A proline, the first of two in a row, gives one loop of the target, an ABM domain-containing protein, a rigid, nonpolar surface. The rest of the site mixes hydrophobic, polar and charged side chains, largely on helices.

The target sequence is: MDGTGRIGRLMMMRAQPGRGSELADALVRVAEGLRGFPGCELYLVSQDRSAPDTVRVTEVWADEAAAQAALAAPAADSTAPSVNDVLAMLAGPPERVDVVPLGGVGAGDAGR

The binder is a nanobody, numbered sequentially rather than by an antibody scheme, and starts as: EVQLVESGGGLVQAGGSLRLSCVASGINLDGHLNAWYRQPPGNERDWVATIYNAKLQYADSVKGRFTVSRDNAKNTLYLQMNSLEPEDTATYYCWDFNHNIWGQGTLVTVSS

Computed backbone of the complex, before any changes:
């Protein structure tokens, strides 16, 4: 199987003051909505221990098309907020670093 | 090459109107998550408005005064700004989430 074309994103999102846990909970619901989504290999939500209004998401997708399909999919019911709902919780734009996933434990590799 | 170019900024009296344009080249904006942000002098970049899947969302400070739209045939994002206030003075940026690119910005100055 070909692992070329895998993409990763390192997202950092700063919630409006005091809304960090609300943002984290919302993003965990986004992650739960991605369970089994074709090409989603990792969607890990982490709250910064020293700055609770900062939430980070580590993403790995099989390819660019999978990531775009997930973004275009209708928001799940009450279990997943829309992208607009997430952006409205932020103090500024999300920071995104596009990366090449090189491997690891838990990064969506099958049969390791 | 992929590029976003904003235009339409300028000096305007309080109560006036401006329409900002953001022309994309090298990508097609149809179906993308696009947003306007603004950076007031000496401050951080603040969220203004988002357009995604025909859904529009606005920061509270601009609701009822600003309208975001997209003309897919012209590959152009717009921000109609009415009832401008001195607090709206900022450099305005357009953003394409799907490709993580920003324009260079267009300055809006609202004089009292």

Initially, its framework residues Y37, R45 and W102 gather around that proline, target P93, while its three binding loops, CDR1 to CDR3, reach other parts of the site. Nothing here is measured in a laboratory: both the structures and the scored effects are computed.

## Design 1: L33->G

L33->G removes a CDR1 side chain that rests against target V83 and L87. The design ranks lower than the start, which remains the running best. No reliable pose emerges, but glycine probably leaves this hydrophobic patch uncovered.

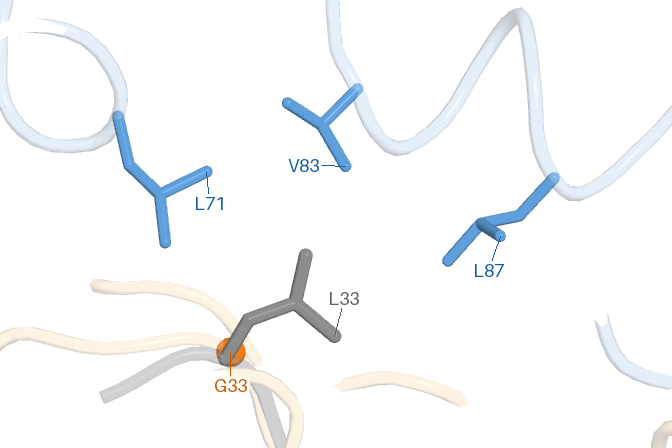
L33->G is overlaid on the earlier pose, with the old side chain gray, the new residue orange, and target L71, V83 and L87 blue. These views use one predicted model apiece and draw its polar contacts as dashes; some don't hold up in repeat predictions, and the text doesn't count them.

## Design 2: F97->L

F97->L replaces a CDR3 residue that lies against target L71 and hydrogen-bonds through its backbone to target R96. The ranking is about level, and the edit is not kept. Leucine still meets L71, although the R96 bond disappears and binder Y52 no longer leans on L71. An aliphatic side chain apparently serves about as well as a ring here.

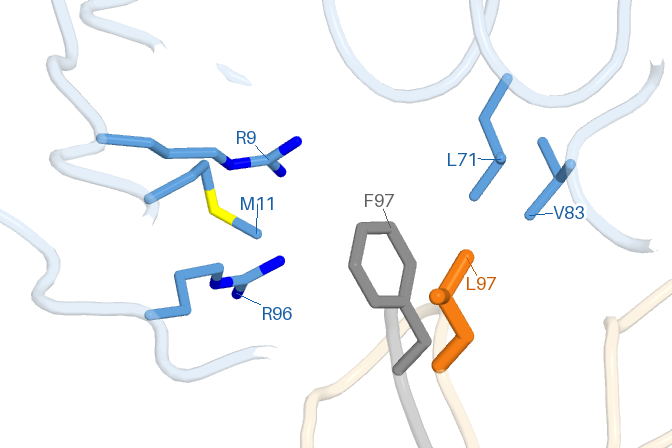
F97->L is shown with target R9, M11, L71, V83 and R96.

## Design 3: Y52->R + W95->D

Y52->R + W95->D exchanges two aromatics for charged residues. In CDR2, Y52 touches target L71 and hydrogen-bonds to the backbone of L71 and A72; in CDR3, W95 covers target P94. The pair underperforms the start by a wide margin in silico and is discarded. The binder cannot be placed with confidence. Charges may be costly against these nonpolar surfaces, but neither edit can be blamed alone.

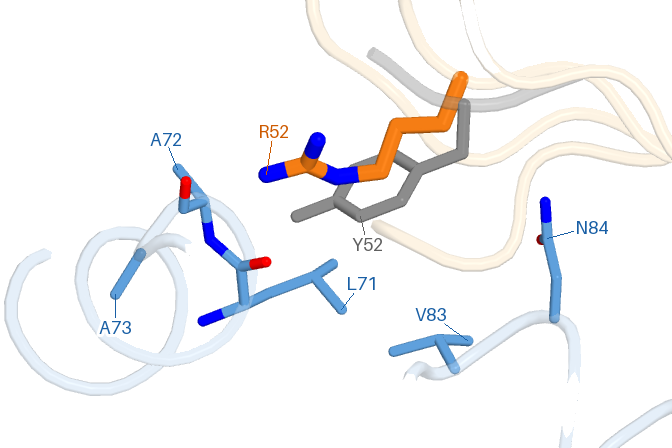
Y52->R is overlaid on the earlier pose near target L71, A72, A73, V83 and N84.

## Design 4: Y52->G + N100->D

Y52->G + N100->D removes the same tyrosine from target L71 and A72, and alters a CDR3 asparagine that touches target R96 and bonds to its backbone. The predicted effect is positive, and this becomes the running best. G52 has no stable target contact and D100 only grazes R96, so the contacts do not explain the gain. Glycine may give CDR2 room, or aspartate may suit the arginine's positive charge; the contributions are not separated.

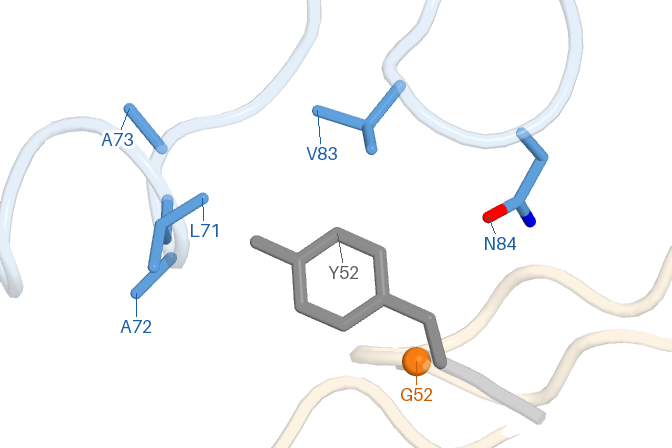
Y52->G is shown with target L71, A72, A73, V83 and N84.

## Design 5: Q57->N

Q57->N shortens a CDR2 amide that lies against target N84 and hydrogen-bonds to the backbone and side chain of target D85. The design is far superior by the score and becomes the running best. N57 hydrogen-bonds to both N84 and D85. Binder L33 now reaches N84, the backbone of binder G52 bonds to it, and binder N53 bonds to the backbone of target L71. The shorter amide seems to let the whole loop settle closer.

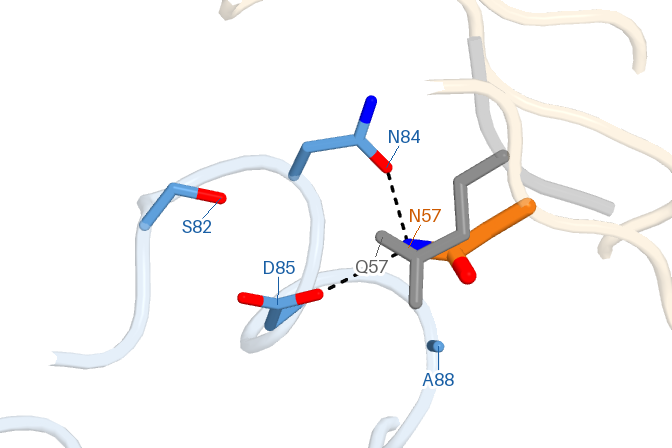
Q57->N appears beside target S82, N84, D85 and A88.

## Design 6: K55->L

K55->L replaces a CDR2 lysine that lies along target D85, forms a salt bridge with it, and bonds through its backbone to target N84. The result ranks far lower than the running best and is dropped. Leucine merely brushes target S82 and N84. Binder N57 gains close contact with N84, but the contacts just acquired by binder L33, G52 and N53 vanish, suggesting that the charge pair steadies the surrounding loop.

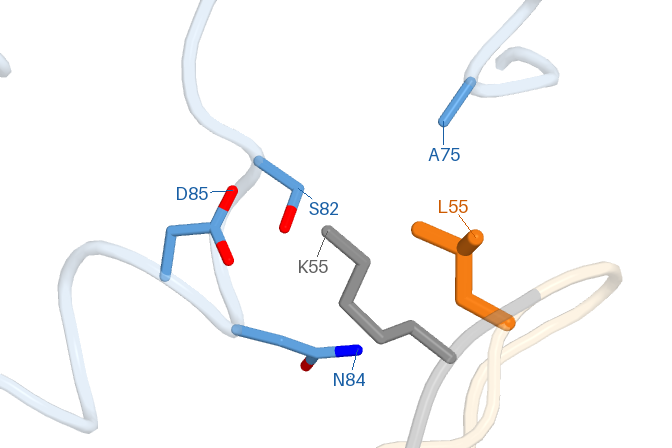
K55->L is shown with target A75, S82, N84 and D85.

## Design 7: D100->G

D100->G removes the CDR3 side chain that now rests against target R96. The predicted effect is strongly negative, so aspartate stays. Glycine scarcely reaches R96, and binder G52 and N53 lose contacts with target N84, L71 and S82. Lost charge complementarity or a looser CDR3 could shift the binder enough to disturb CDR2.

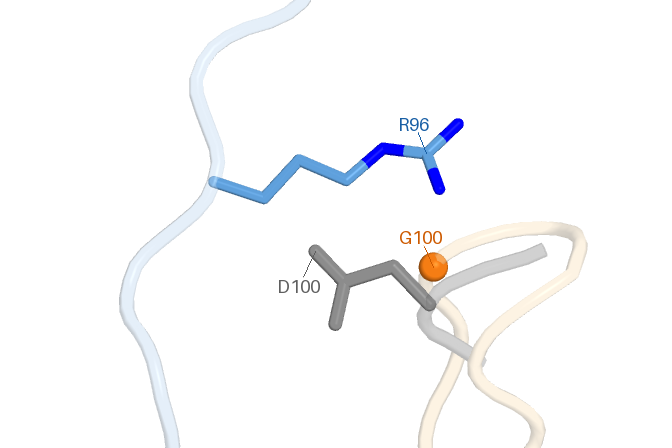
D100->G appears beside target R96.

## Design 8: G31->E + N57->Y

G31->E + N57->Y changes a CDR1 glycine that skims target A72 and the asparagine that bonds to target N84 and D85. This design is far inferior by the score, and neither edit is kept. E31 still only skims A72, while Y57 leans on N84 without either hydrogen bond, and binder L33, G52 and N53 lose contacts. The bulky ring plausibly displaces CDR2, though the glutamate may also contribute.

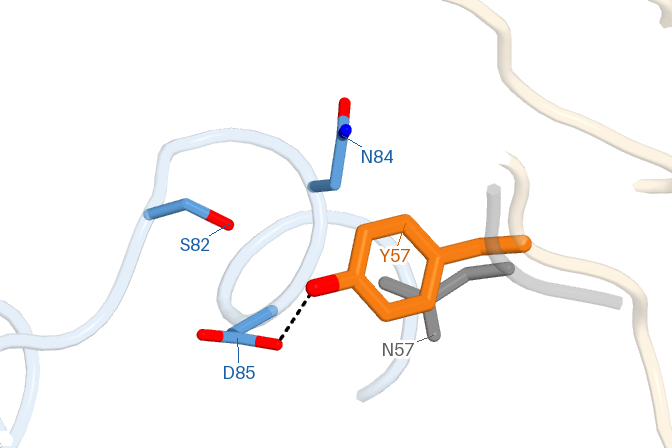
N57->Y is shown with target S82, N84 and D85.

## Design 9: N53->Q

N53->Q lengthens a CDR2 amide that bonds to the target backbone at L71 and N84 and sits against S82 and N84. It underperforms the running best in silico and is set aside. Q53 touches target A72 instead; binder L33 and G52 lose their contacts with N84, and binder K55 no longer lies along target D85. The extra methylene probably carries the amide past its backbone partners.

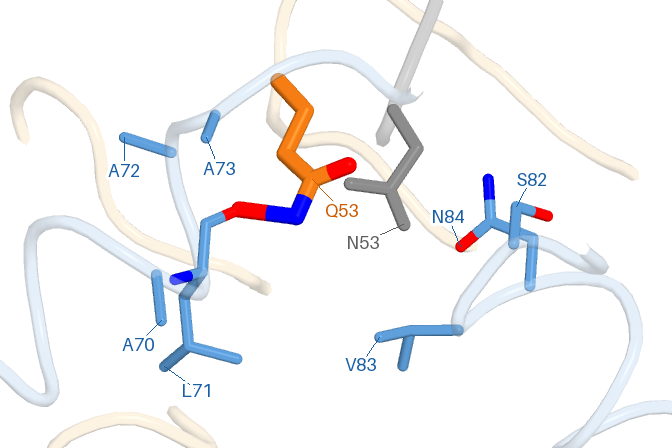
N53->Q appears among target residues including L71, A72, S82 and N84.

## Design 10: K55->L + D100->N

K55->L + D100->N neutralizes both the lysine paired with target D85 and the aspartate against target R96. The design ranks far lower, leaving the running best unchanged. L55 meets target L87, while N100 touches R96 and hydrogen-bonds to target D98. Binder L33, G52 and N53 again lose contacts. Since K55->L alone causes a large drop, the effect of D100->N remains unresolved.

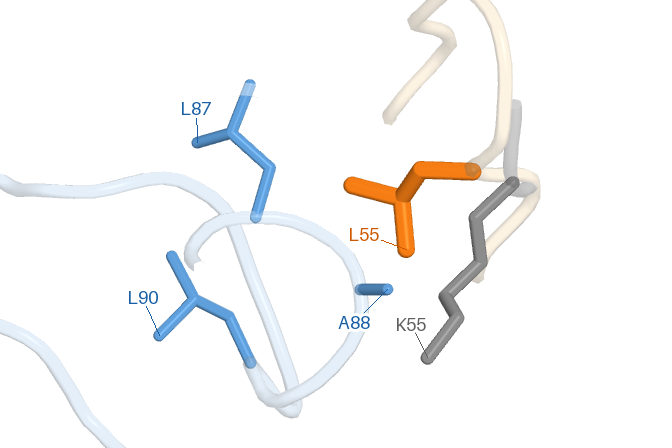
K55->L is shown near target L87, A88 and L90, with the old binder overlaid on the new pose.

## Design 11: L33->F

L33->F enlarges the CDR1 side chain now touching target V83 and N84. The predicted effect is roughly neutral, and the running best keeps leucine. F33 retains both partners and adds target L71, but binder G52 and N53 lose their hydrogen bonds to N84, and N53 leaves target S82. Wider hydrophobic coverage may be offset by crowding of CDR2.

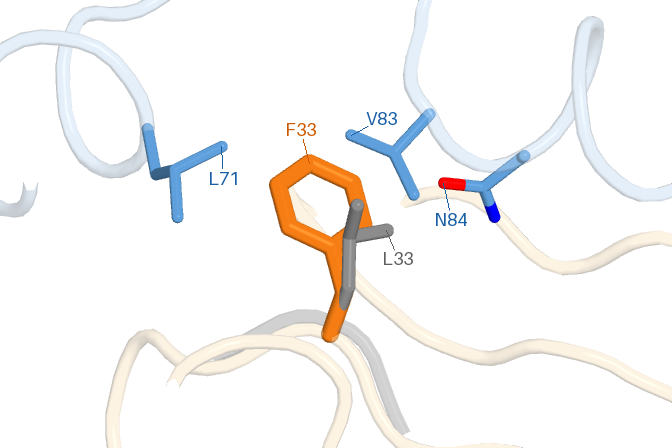
L33->F is shown with target L71, V83 and N84.

## Design 12: N57->S

N57->S puts a small hydroxyl in place of the amide bonded to target N84 and D85. The design is inferior by the score and is not carried forward. Serine touches N84 but makes neither bond. Although binder N98 gains contact with target Q68, binder L33, G52 and N53 each lose an interaction. Serine is probably too short to sustain the network.

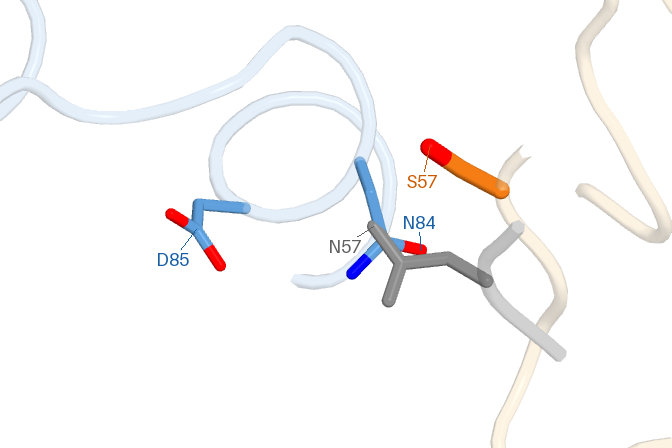
N57->S appears beside target N84 and D85.

## Design 13: L33->I

L33->I moves the branch point of the side chain lying against target V83 and N84. It outperforms the running best in silico and takes its place. I33 contacts target L71 and V83, and binder N57 gains close contact with N84. Like phenylalanine, isoleucine reaches L71, but its compact shape appears to leave the CDR2 hydrogen bonds undisturbed.

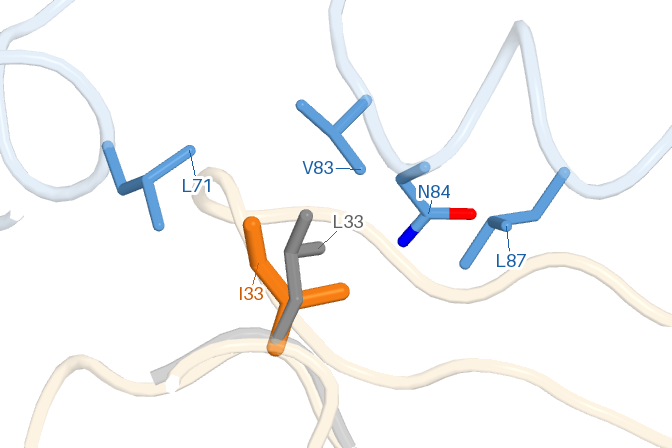
L33->I is shown with target L71, V83, N84 and L87.

## Design 14: K55->L

K55->L now comes in the I33 background, where the lysine touches target N84 and D85, with a backbone bond to the first and a salt bridge to the second. The predicted effect is large and negative, so lysine stays. Leucine makes only glancing contact with target S82 and N84. Binder R45 picks up target P93, but binder I33, G52 and N53 lose contacts. Isoleucine apparently cannot compensate for the missing charge pair.

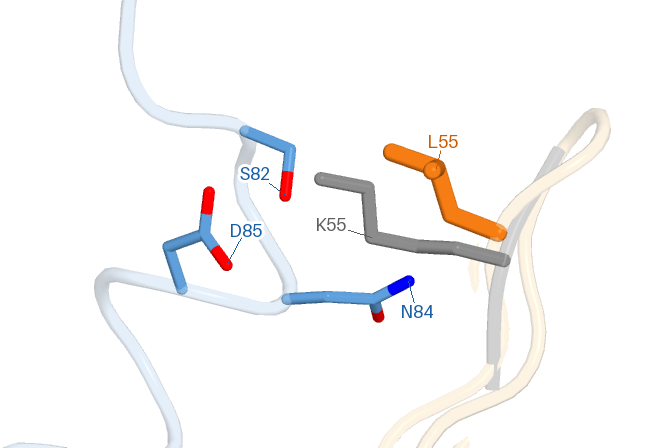
K55->L appears with target S82, N84 and D85.

## Design 15: N53->R

N53->R replaces an asparagine that now bonds to the target backbone at L71, V83 and N84 and nestles against S82 and N84. The design ranks far lower and is discarded. Arginine bonds only to the backbone of target A72, and binder G52 loses its bond to N84. As with glutamine, the side chain seems too long to fit between the two target segments.

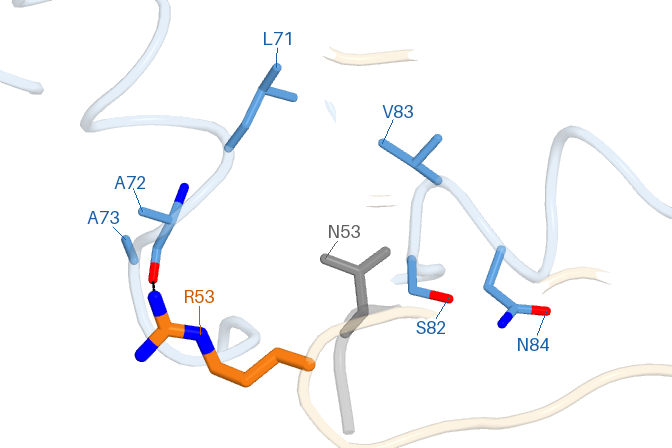
N53->R is shown with target L71, A72, A73, S82, V83 and N84.

## Design 16: K55->Q + H99->E

K55->Q + H99->E alters the lysine paired with target D85 and a CDR3 histidine in faint contact with target E64, Q68 and R96. The pair greatly underperforms the running best in silico and is not kept. Q55 retains the backbone bond to target N84 and bonds to target S82, but the salt bridge is gone, and binder G52 and N53 lose contacts. E99 brings a negative charge close to E64. Lost attraction, added repulsion or both could account for the drop.

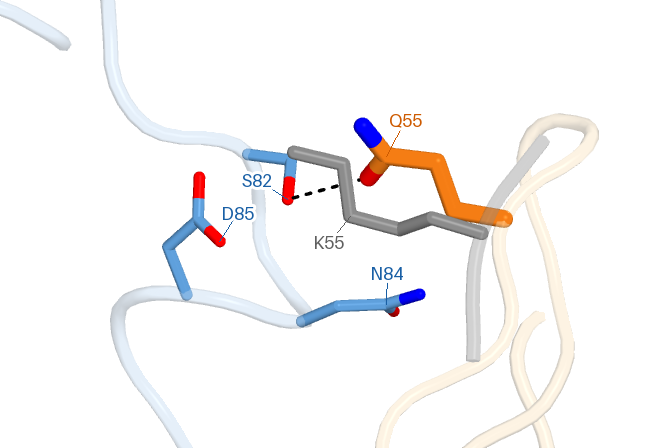
K55->Q appears beside target S82, N84 and D85.

## What the predictions favor

The overall best is design 13, which carries L33->I + Y52->G + Q57->N + N100->D and ranks far higher than the start, with a confidently predicted interface.

Its sequence is: EVQLVESGGGLVQAGGSLRLSCVASGINLDGHINAWYRQPPGNERDWVATIGNAKLNYADSVKGRFTVSRDNAKNTLYLQMNSLEPEDTATYYCWDFNHDIWGQGTLVTVSS

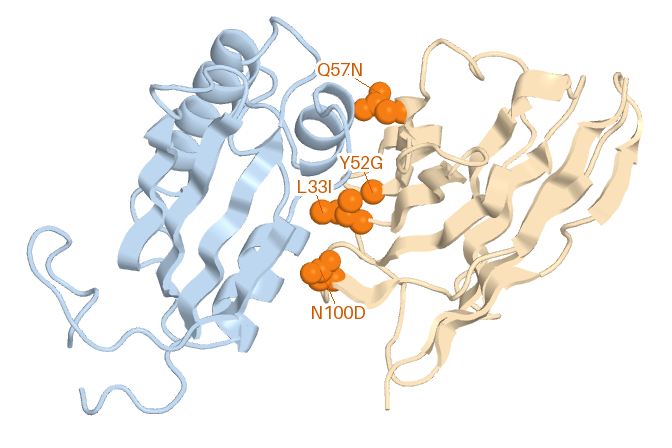
The final complex shows the target in pale blue and the binder in pale orange, with side chains that differ from the start as orange spheres.

The predictions favor a compact, polar CDR2 around target N84 and D85. In the binder, G52 offers a backbone hydrogen bond, N53 bridges two stretches of target backbone, K55 pairs with D85, and N57 bonds to N84. At binder position 100, aspartate against target R96 is strongly preferred to glycine.

The hydrophobic patch at target L71 and V83 is best served by isoleucine among the residues tried at binder position 33, while phenylalanine and leucine rank alike at position 97. Binder Y37 and W102 cover target P93, W95 covers target L87 and P94, and W47 covers target A88, although none of these aromatics is tested alone.

The predictions argue against stripping the side chain from binder position 33 or 100, removing the positive charge at 55, or replacing the asparagines at 53 and 57 with side chains of a different reach.